The target was a peptidase S9 prolyl oligopeptidase catalytic domain-containing protein from Bacteroidota.

Target sequence: MELGYADPDHIGMQGHSWGGYQSSFILTQTDMFACTVTGAPVTNLTSMYNILYKNSGTNNQGIFELGQVRMGKGMFDDMQNYIDQSPVHNAPGIKTPFMILHGTIDGAVDWNQGLEFYNAARRLGKNVILLSYPDENHHLANKSNQIDFQIRMKQYFDHYLKGTEAPEWMEKGIKQKDKLYNKAK

Starting minibinder sequence: MDRPFLEEEDGVYFIVIYFDGLLLIVRTTKKEGLRIVERLRKIFSRNGGSDEEKMNRLFDLIIRELRR

The predicted pose of the binder on its target:
Amino acid sequence: MELGYADPDHIGMQGHSWGGYQSSFILTQTDMFACTVTGAPVTNLTSMYNILYKNSGTNNQGIFELGQVRMGKGMFDDMQNYIDQSPVHNAPGIKTPFMILHGTIDGAVDWNQGLEFYNAARRLGKNVILLSYPDENHHLANKSNQIDFQIRMKQYFDHYLKGTEAPEWMEKGIKQKDKLYNKAK
Amino acid sequence: MDRPFLEEEDGVYFIVIYFDGLLLIVRTTKKEGLRIVERLRKIFSRNGGSDEEKMNRLFDLIIRELRR
């Protein structure tokens, strides 16, 4: 009897914000993961470079050049590197299931970063799920949304790491009505 | 900074690693999990090396153990 290591795809990965960037980029570069969960991911560096950080009103240019991302050069001095380091432009390399968490009013990482990555993966026939939480910013603040995500993420990892049966929402997706219920006026 | 640890649920063992904004969950056996966690804790406890260098050593260790 094998000890549960016969398949190297017994590794799950999760990251949020810059960990969302890291996990999303790693996801495009290797097939060592059984599944990946990315939260509020930066996926298109060429887009994010010029967008204002809405929560503070500052732009992202300095963060990319010198700060957290450490690209070394501005985008207009090294455009190819910004393309090469963007998860969305590396989406064809994805070989493993992944799930995206994103709040629809995220003022730190624009919601379109998650949407663009989702749409690219869908266009390429990849196994991707998008959990969009209406009216949530960079971190889930509503208690019911926090609980909902905890349950779904546990079910997601249980399916791919423990072999449990996939719940209906993983196979059919969340109905559009159910996803947009809290947006109804 | 959380240290790597071994967790059990329903008879299944997992190595849980939080590092540099990433969470890694590695399905394993009890025996191999205890061995790998011990090695990972040595990586995280050393002064010296950047977070990137520690991340590379972490991935190298995990990949090597999974290729067995």
């Amino acid at each position: 009897m094998e000890l549960g290591y016969a398949d190297p795809d017994h590794i799950g990965m999760q990251g949020h914000s810059w960990g969302g960037y890291q996990s999303s980029f790693i996801l495009t570069q290797t097939d060592m993961f059984a599944c990946t969960v990315t939260g509020a991911p930066v996926t298109n560096l060429t887009s994010m470079y010029n967008i204002l950080y809405k929560n503070s009103g500052t732009n992202n240019q300095g963060i990319f050049e010198l700060g957290q991302v450490r690209m070394g050069k501005g985008m207009f001095d090294d455009m190819q590197n910004y393309i090469d380091q963007s998860p969305v432009h590396n989406a064809p390399g994805i070989k493993t299931p992944f799930m995206i968490l994103h709040g629809t009013i995220d003022g730190a990482v624009d919601w379109n970063q998650g949407l663009e990555f989702y749409n690219a993966a869908r266009r390429l026939g990849k196994n991707v799920i998008l959990l969009s939480y209406p009216d949530e910013n960079h971190h889930l603040a509503n208690k019911s949304n926090q609980i909902d995500f905890q349950i779904r993420m546990k079910q997601y990892f249980d399916h791919y790491l423990k072999g449990t049966e996939a719940p209906e929402w993983m196979e059919k997706g969340i109905k559009q009505k159910d996803k947009l219920y809290n947006k109804a006026k | 900074m959380d240290r790597p640890f071994l967790e059990e649920e329903d008879g299944v063992y997992f190595i849980v690693i939080y590092f540099d904004g990433l969470l890694l969950i590695v399905r394993t056996t009890k025996k191999e999990g205890l061995r790998i966690v011990e090695r990972l804790r040595k990586i995280f406890s050393r002064n010296g090396g950047s977070d990137e260098e520690k991340m590379n050593r972490l991935f190298d260790l995990i990949i090597r153990e999974l290729r067995r």

All structures were computer models of the binder with its target, and all outcomes were predicted from them rather than measured.

## Variant 1

The binder first received E9->D/R68->H. Its E9 formed salt bridges with target K154 and K162 near the like-charged D158, while R68 had no stable contact. Predicted affinity was essentially unchanged, and the starting design remained the running best. The shorter D9 kept both bridges, suggesting that either acid suited this site, and H68 rested against target Y5.

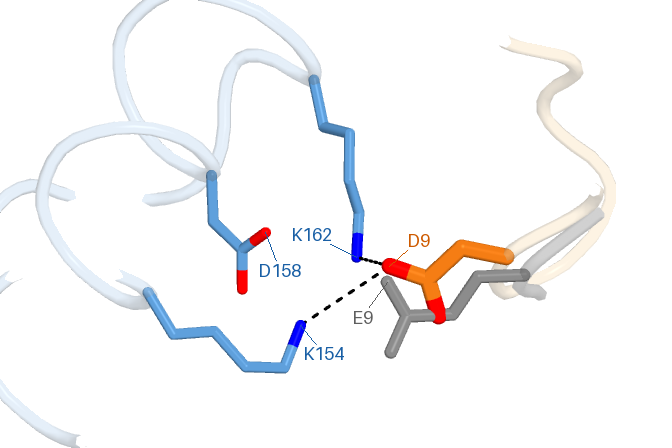
E9->D beside target K154, D158 and K162, with the old side chain gray, the new one orange and target residues blue. Dashes in these pictures mark polar contacts in a single prediction; a bond that most other predictions lack is treated as absent in the text.

## Variant 2

E9->D/I63->K/R67->H/R68->H paired the same edits with changes at helical I63, which touched target M32, and at R67, which had no stable contact. This variant was a better predicted binder and became the running best, carrying all four edits forward. D9 kept its bridges and binder I62 now met target M32, but K63, H67 and H68 made no lasting contacts. Comparison with variant 1 pointed to position 63 or 67, though the contacts gave no clear reason.

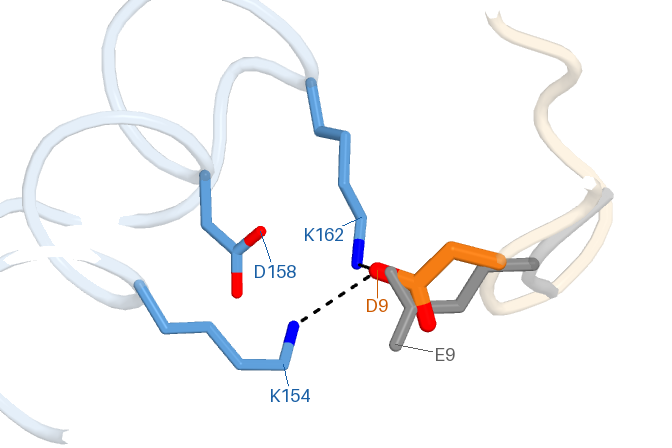
E9->D with target K154, D158 and K162.

## Variant 3

In R27->Q/H67->F, the binder's R27 had paired backbones with target D7 and H10 and hydrogen-bonded to the backbone of L161; H67 had been free. The variant underperformed the running best in silico. Q27 retained only H10, while F67 reached target A6. Glutamine may have lacked the length to reach L161.

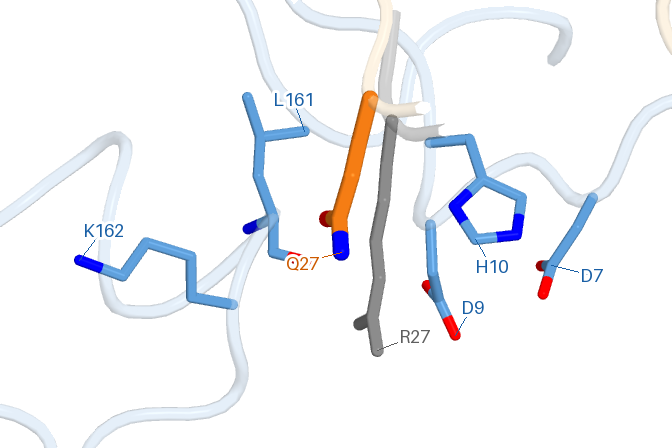
R27->Q with target D7, D9, H10, L161 and K162.

## Variant 4

Next came F14->Q/D20->R/I62->V/E65->D. Binder F14 lay against target L161 and K162, D20 hydrogen-bonded to Q22, I62 touched M32, and E65 grazed Y5 and A6. The edits were expected to reduce affinity and were dropped. Q14 and R20 only brushed their partners, V62 shifted to target I11, and D65 lost contact. Losing the aromatic cover over L161 and the bond to Q22 plausibly contributed.

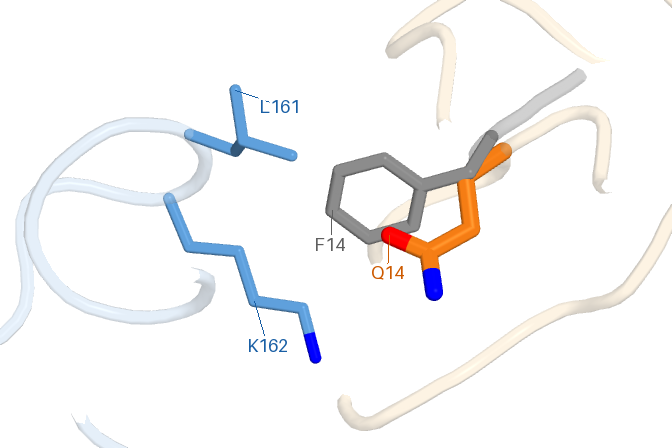
F14->Q with target L161 and K162.

## Variant 5

L23->M/L24->E/R27->Q/E32->S mainly altered the binder's third strand. L23 paired with target Q14, L24 contacted M13 and F33, R27 held D7, H10 and L161, and helical E32 touched G4. The result was a far poorer predicted binder, with no reliable placement on the target. One likely cause was the charge of E24 facing a nonpolar patch.

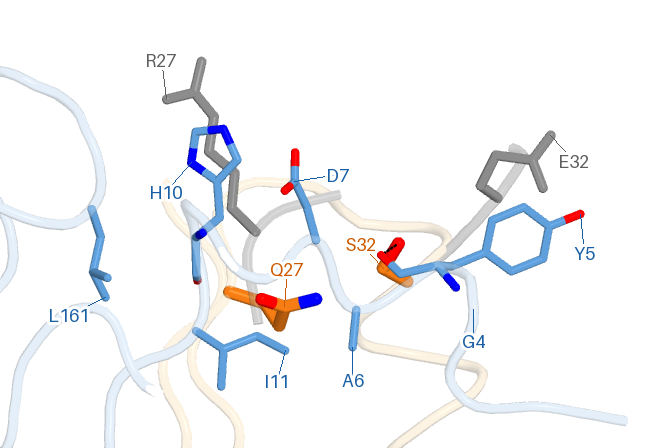
R27->Q and E32->S with target G4, Y5, A6, D7, H10, I11 and L161.

## Variant 6

L24->I/L66->F replaced the binder leucines that contacted target M13 and F33 (L24) and P8 and I11 (L66). It outperformed the running best in silico, and both edits were carried forward. I24 lightly touched target I11, G12 and F33, F66 lay on I11, and R27 lost its backbone bond to D7. Binder H67 now hydrogen-bonded to target D9 and D31. Isoleucine's preference for strands or the broader ring against I11 may have helped, but neither edit was tested alone.

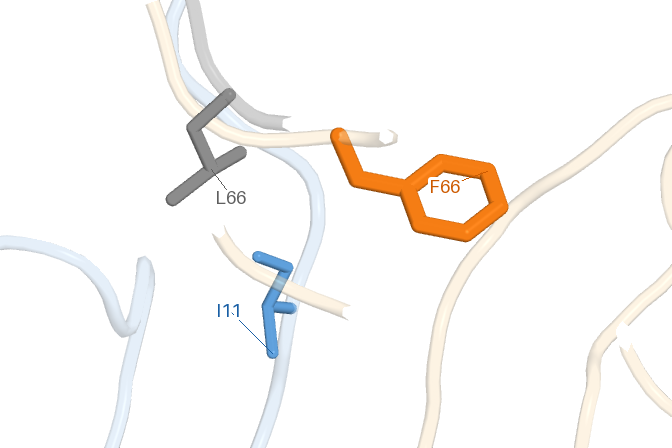
L66->F with target I11, the old binder superimposed on the new pose.

## Variant 7

The edits were D9->Q/D20->E/L22->Q/R27->K. Binder D9 bridged target K154 and K162, D20 bonded to Q22, L22 nestled among M13, G19, Q22 and S23, and R27 held H10 and L161. Predicted affinity fell sharply, and no dependable binding geometry emerged. Neutralizing D9 and making position 22 polar probably removed both electrostatic and hydrophobic support.

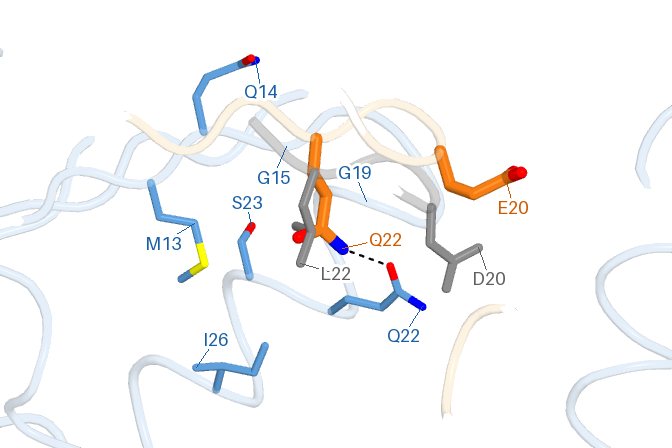
L22->Q and D20->E with target M13, Q14, G15, G19, Q22, S23 and I26.

## Variant 8

D10->E/I25->L changed the binder's loop acid that bridged target K162 and the strand residue that paired with G12 and contacted F157 and L161. This variant was expected to be a weaker binder than the running best. Both replacements preserved those interactions, so the contacts did not explain the decline. Leucine's lower preference for strands was one possibility.

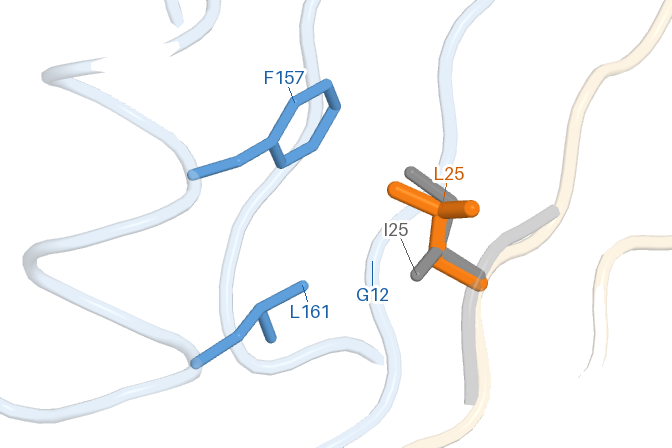
I25->L with target G12, F157 and L161.

## Variant 9

Before I24->A/E52->K, binder I24 skimmed target I11, G12 and F33, and helical E52 formed a salt bridge with R70. The pair underperformed by a wide margin in silico. A24 only grazed target G12 and M13, and K52 lost the bridge, just brushing Q68. Reversing the charge near R70 and removing nonpolar bulk from the strand could each have been costly.

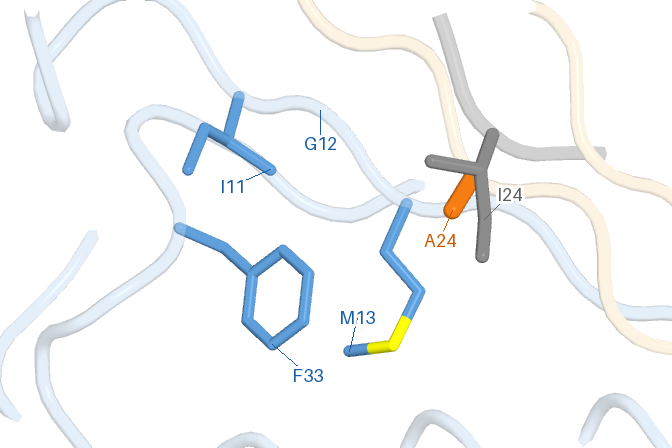
I24->A with target I11, G12, M13 and F33.

## Variant 10

F14->L/D20->Y/L22->K/V26->I altered the binder's contacts with target L161 and K162 (F14), Q22 (D20), the site around M13 (L22) and I11 (V26). It was expected to be a much weaker binder. L14 disengaged and Y20 lost the hydrogen bond, while I26 stayed on I11. K22 bonded to target Q22 but gave up M13, G19 and S23, apparently a poor exchange for leucine's nonpolar fit.

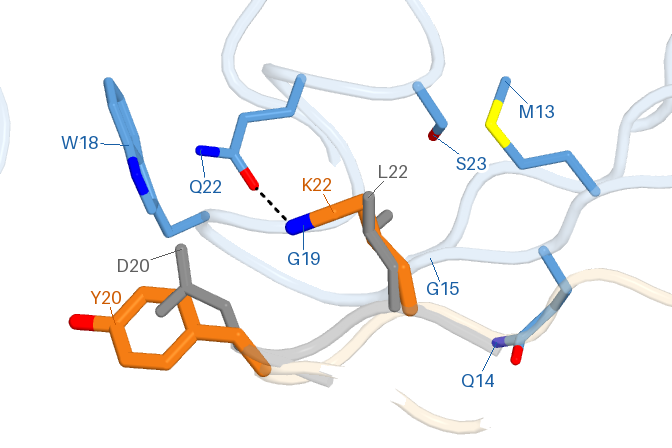
L22->K and D20->Y with target M13, Q14, G15, W18, G19, Q22 and S23.

## Variant 11

In L23->K/V26->D/F59->N/H67->Y, the original binder residues had engaged target Q14 (L23), I11 (V26), I26 and F33 (F59), and D9, D31 and M32 (H67). These edits were expected to reduce affinity greatly. K23 kept only the backbone pairing, D26 put a charge against target A6 and I11, and N59 made no stable contact. Y67 moved onto target I26 and M32 without histidine's hydrogen bonds. Polar groups probably suited the I11 and F33 surface poorly.

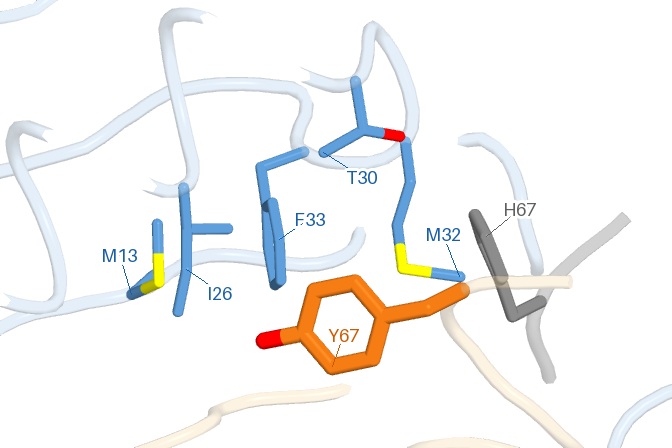
H67->Y with target M13, I26, T30, M32 and F33, the old binder superimposed on the new pose.

## Variant 12

I25->K/V26->A/F59->Y/I62->M also combined strand and helix edits. Binder I25 contacted target G12, F157 and L161, V26 touched I11, F59 met I26 and F33, and I62 spanned I11 and M32. The variant was a poorer predicted binder than the running best. K25, A26 and M62 kept their partners, while Y59 moved to M32. A charge beside F157 and less bulk against I11 may have weakened the packing.

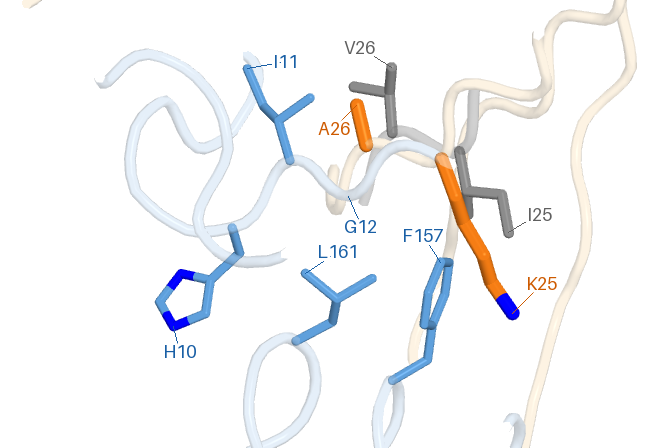
I25->K and V26->A with target H10, I11, G12, F157 and L161.

## Variant 13

L23->R/M55->L replaced binder L23, which paired with and packed against target Q14, and helical M55, which had no lasting target contact. In silico, it underperformed the running best. R23 kept the backbone pairing and added a hydrogen bond to Q14, and L55 remained uninvolved. Leucine's packing may have been worth more than that bond, although an effect of L55 on the fold could not be excluded.

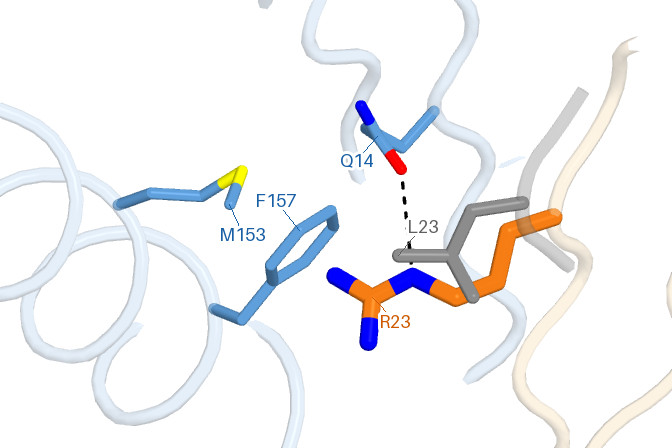
L23->R with target Q14, M153 and F157.

## Variant 14

D20->Q/L22->Y/I25->Q/V26->S changed the binder's loop bond to target Q22 and its strand contacts around M13 (L22), F157 and L161 (I25), and I11 (V26). A much poorer predicted binder resulted, and the model could not settle on a pose. Polar residues at 25 and 26 likely weakened both faces of the strand, and tyrosine may have been too large at 22.

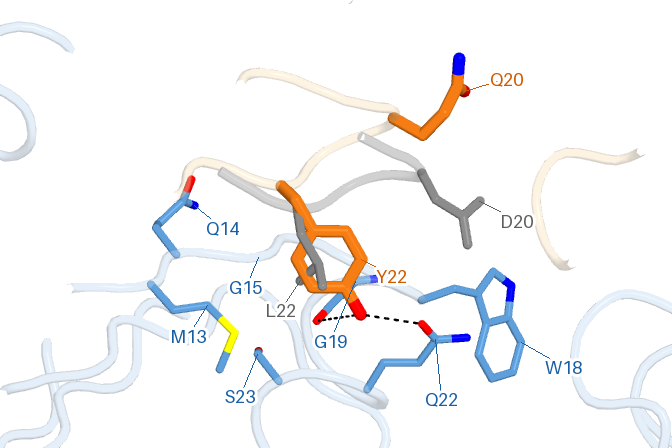
L22->Y and D20->Q with target M13, Q14, G15, W18, G19, Q22 and S23.

## Variant 15

D10->E/I36->V involved binder D10, which bridged target K162, and I36, in the first helix without stable target contact. The variant performed on a par with the running best in silico and was not adopted. E10 maintained the bridge, and V36 made no contact. This tolerance of glutamate suggested that I25->L had caused the decline in variant 8.

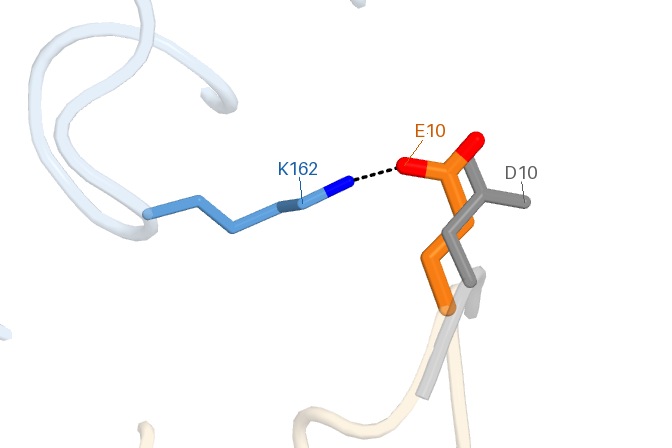
D10->E with target K162.

## Variant 16

D10->E/R27->K/E52->T/F66->W altered the binder's contacts with target K162 (D10), H10 and L161 (R27), R70 (E52) and I11 (F66). Affinity was expected to drop steeply. E10 kept its bridge, but K27 lost the bond to L161, T52 disengaged from R70, and W66 left I11 to graze D7. Since E10 had been tolerated, the other losses were the likelier causes.

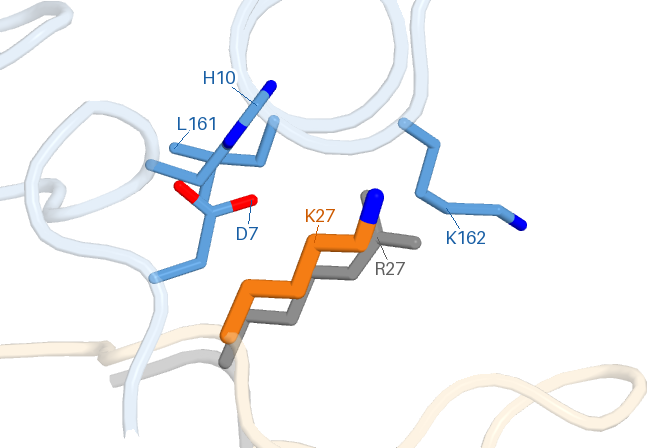
R27->K with target D7, H10, L161 and K162.

## Final design and target preferences

Variant 6 was the overall best, carrying E9->D/L24->I/I63->K/L66->F/R67->H/R68->H. It had a confidently modelled interface and was expected to be a far stronger binder than the starting design.

Final sequence: MDRPFLEEDDGVYFIVIYFDGLLIIVRTTKKEGLRIVERLRKIFSRNGGSDEEKMNRLFDLIKREFHH

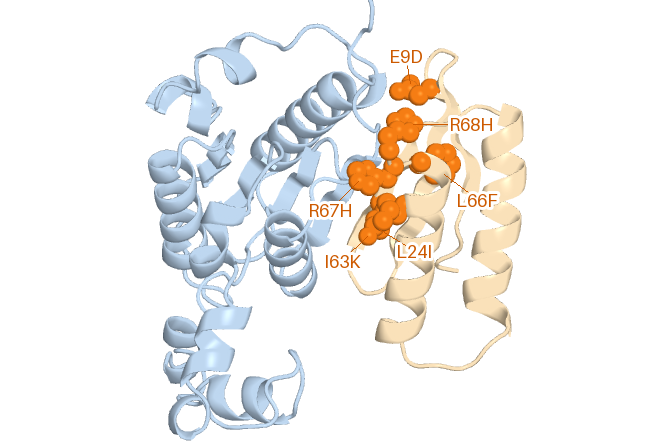
The final complex, with the target pale blue, the binder pale orange and side chains that differ from the start as orange spheres.

The predictions favored a binder strand whose backbone at positions 23, 25 and 27 paired with target Q14, G12 and H10. Its preferred side chains were leucine at 22 and 23, branched nonpolar residues at 24 to 26, and arginine at 27 to reach the L161 backbone. Binder F14 and I25 covered the target's helical patch around F157 and L161, while F59, I62 and F66 covered I11, I26, M32 and F33.

Around this core, the models favored acids at binder positions 9 and 10 for target K154 and K162, with either length tolerated. The best design also used D20 for target Q22, E52 for R70, and H67 for D9 and D31. Because edits came in groups, these individual preferences remained inferences. Taken together, the predictions argued against polar or charged residues at binder positions 22 to 26, against replacing F14, R27 or F59, and against giving up the salt bridges.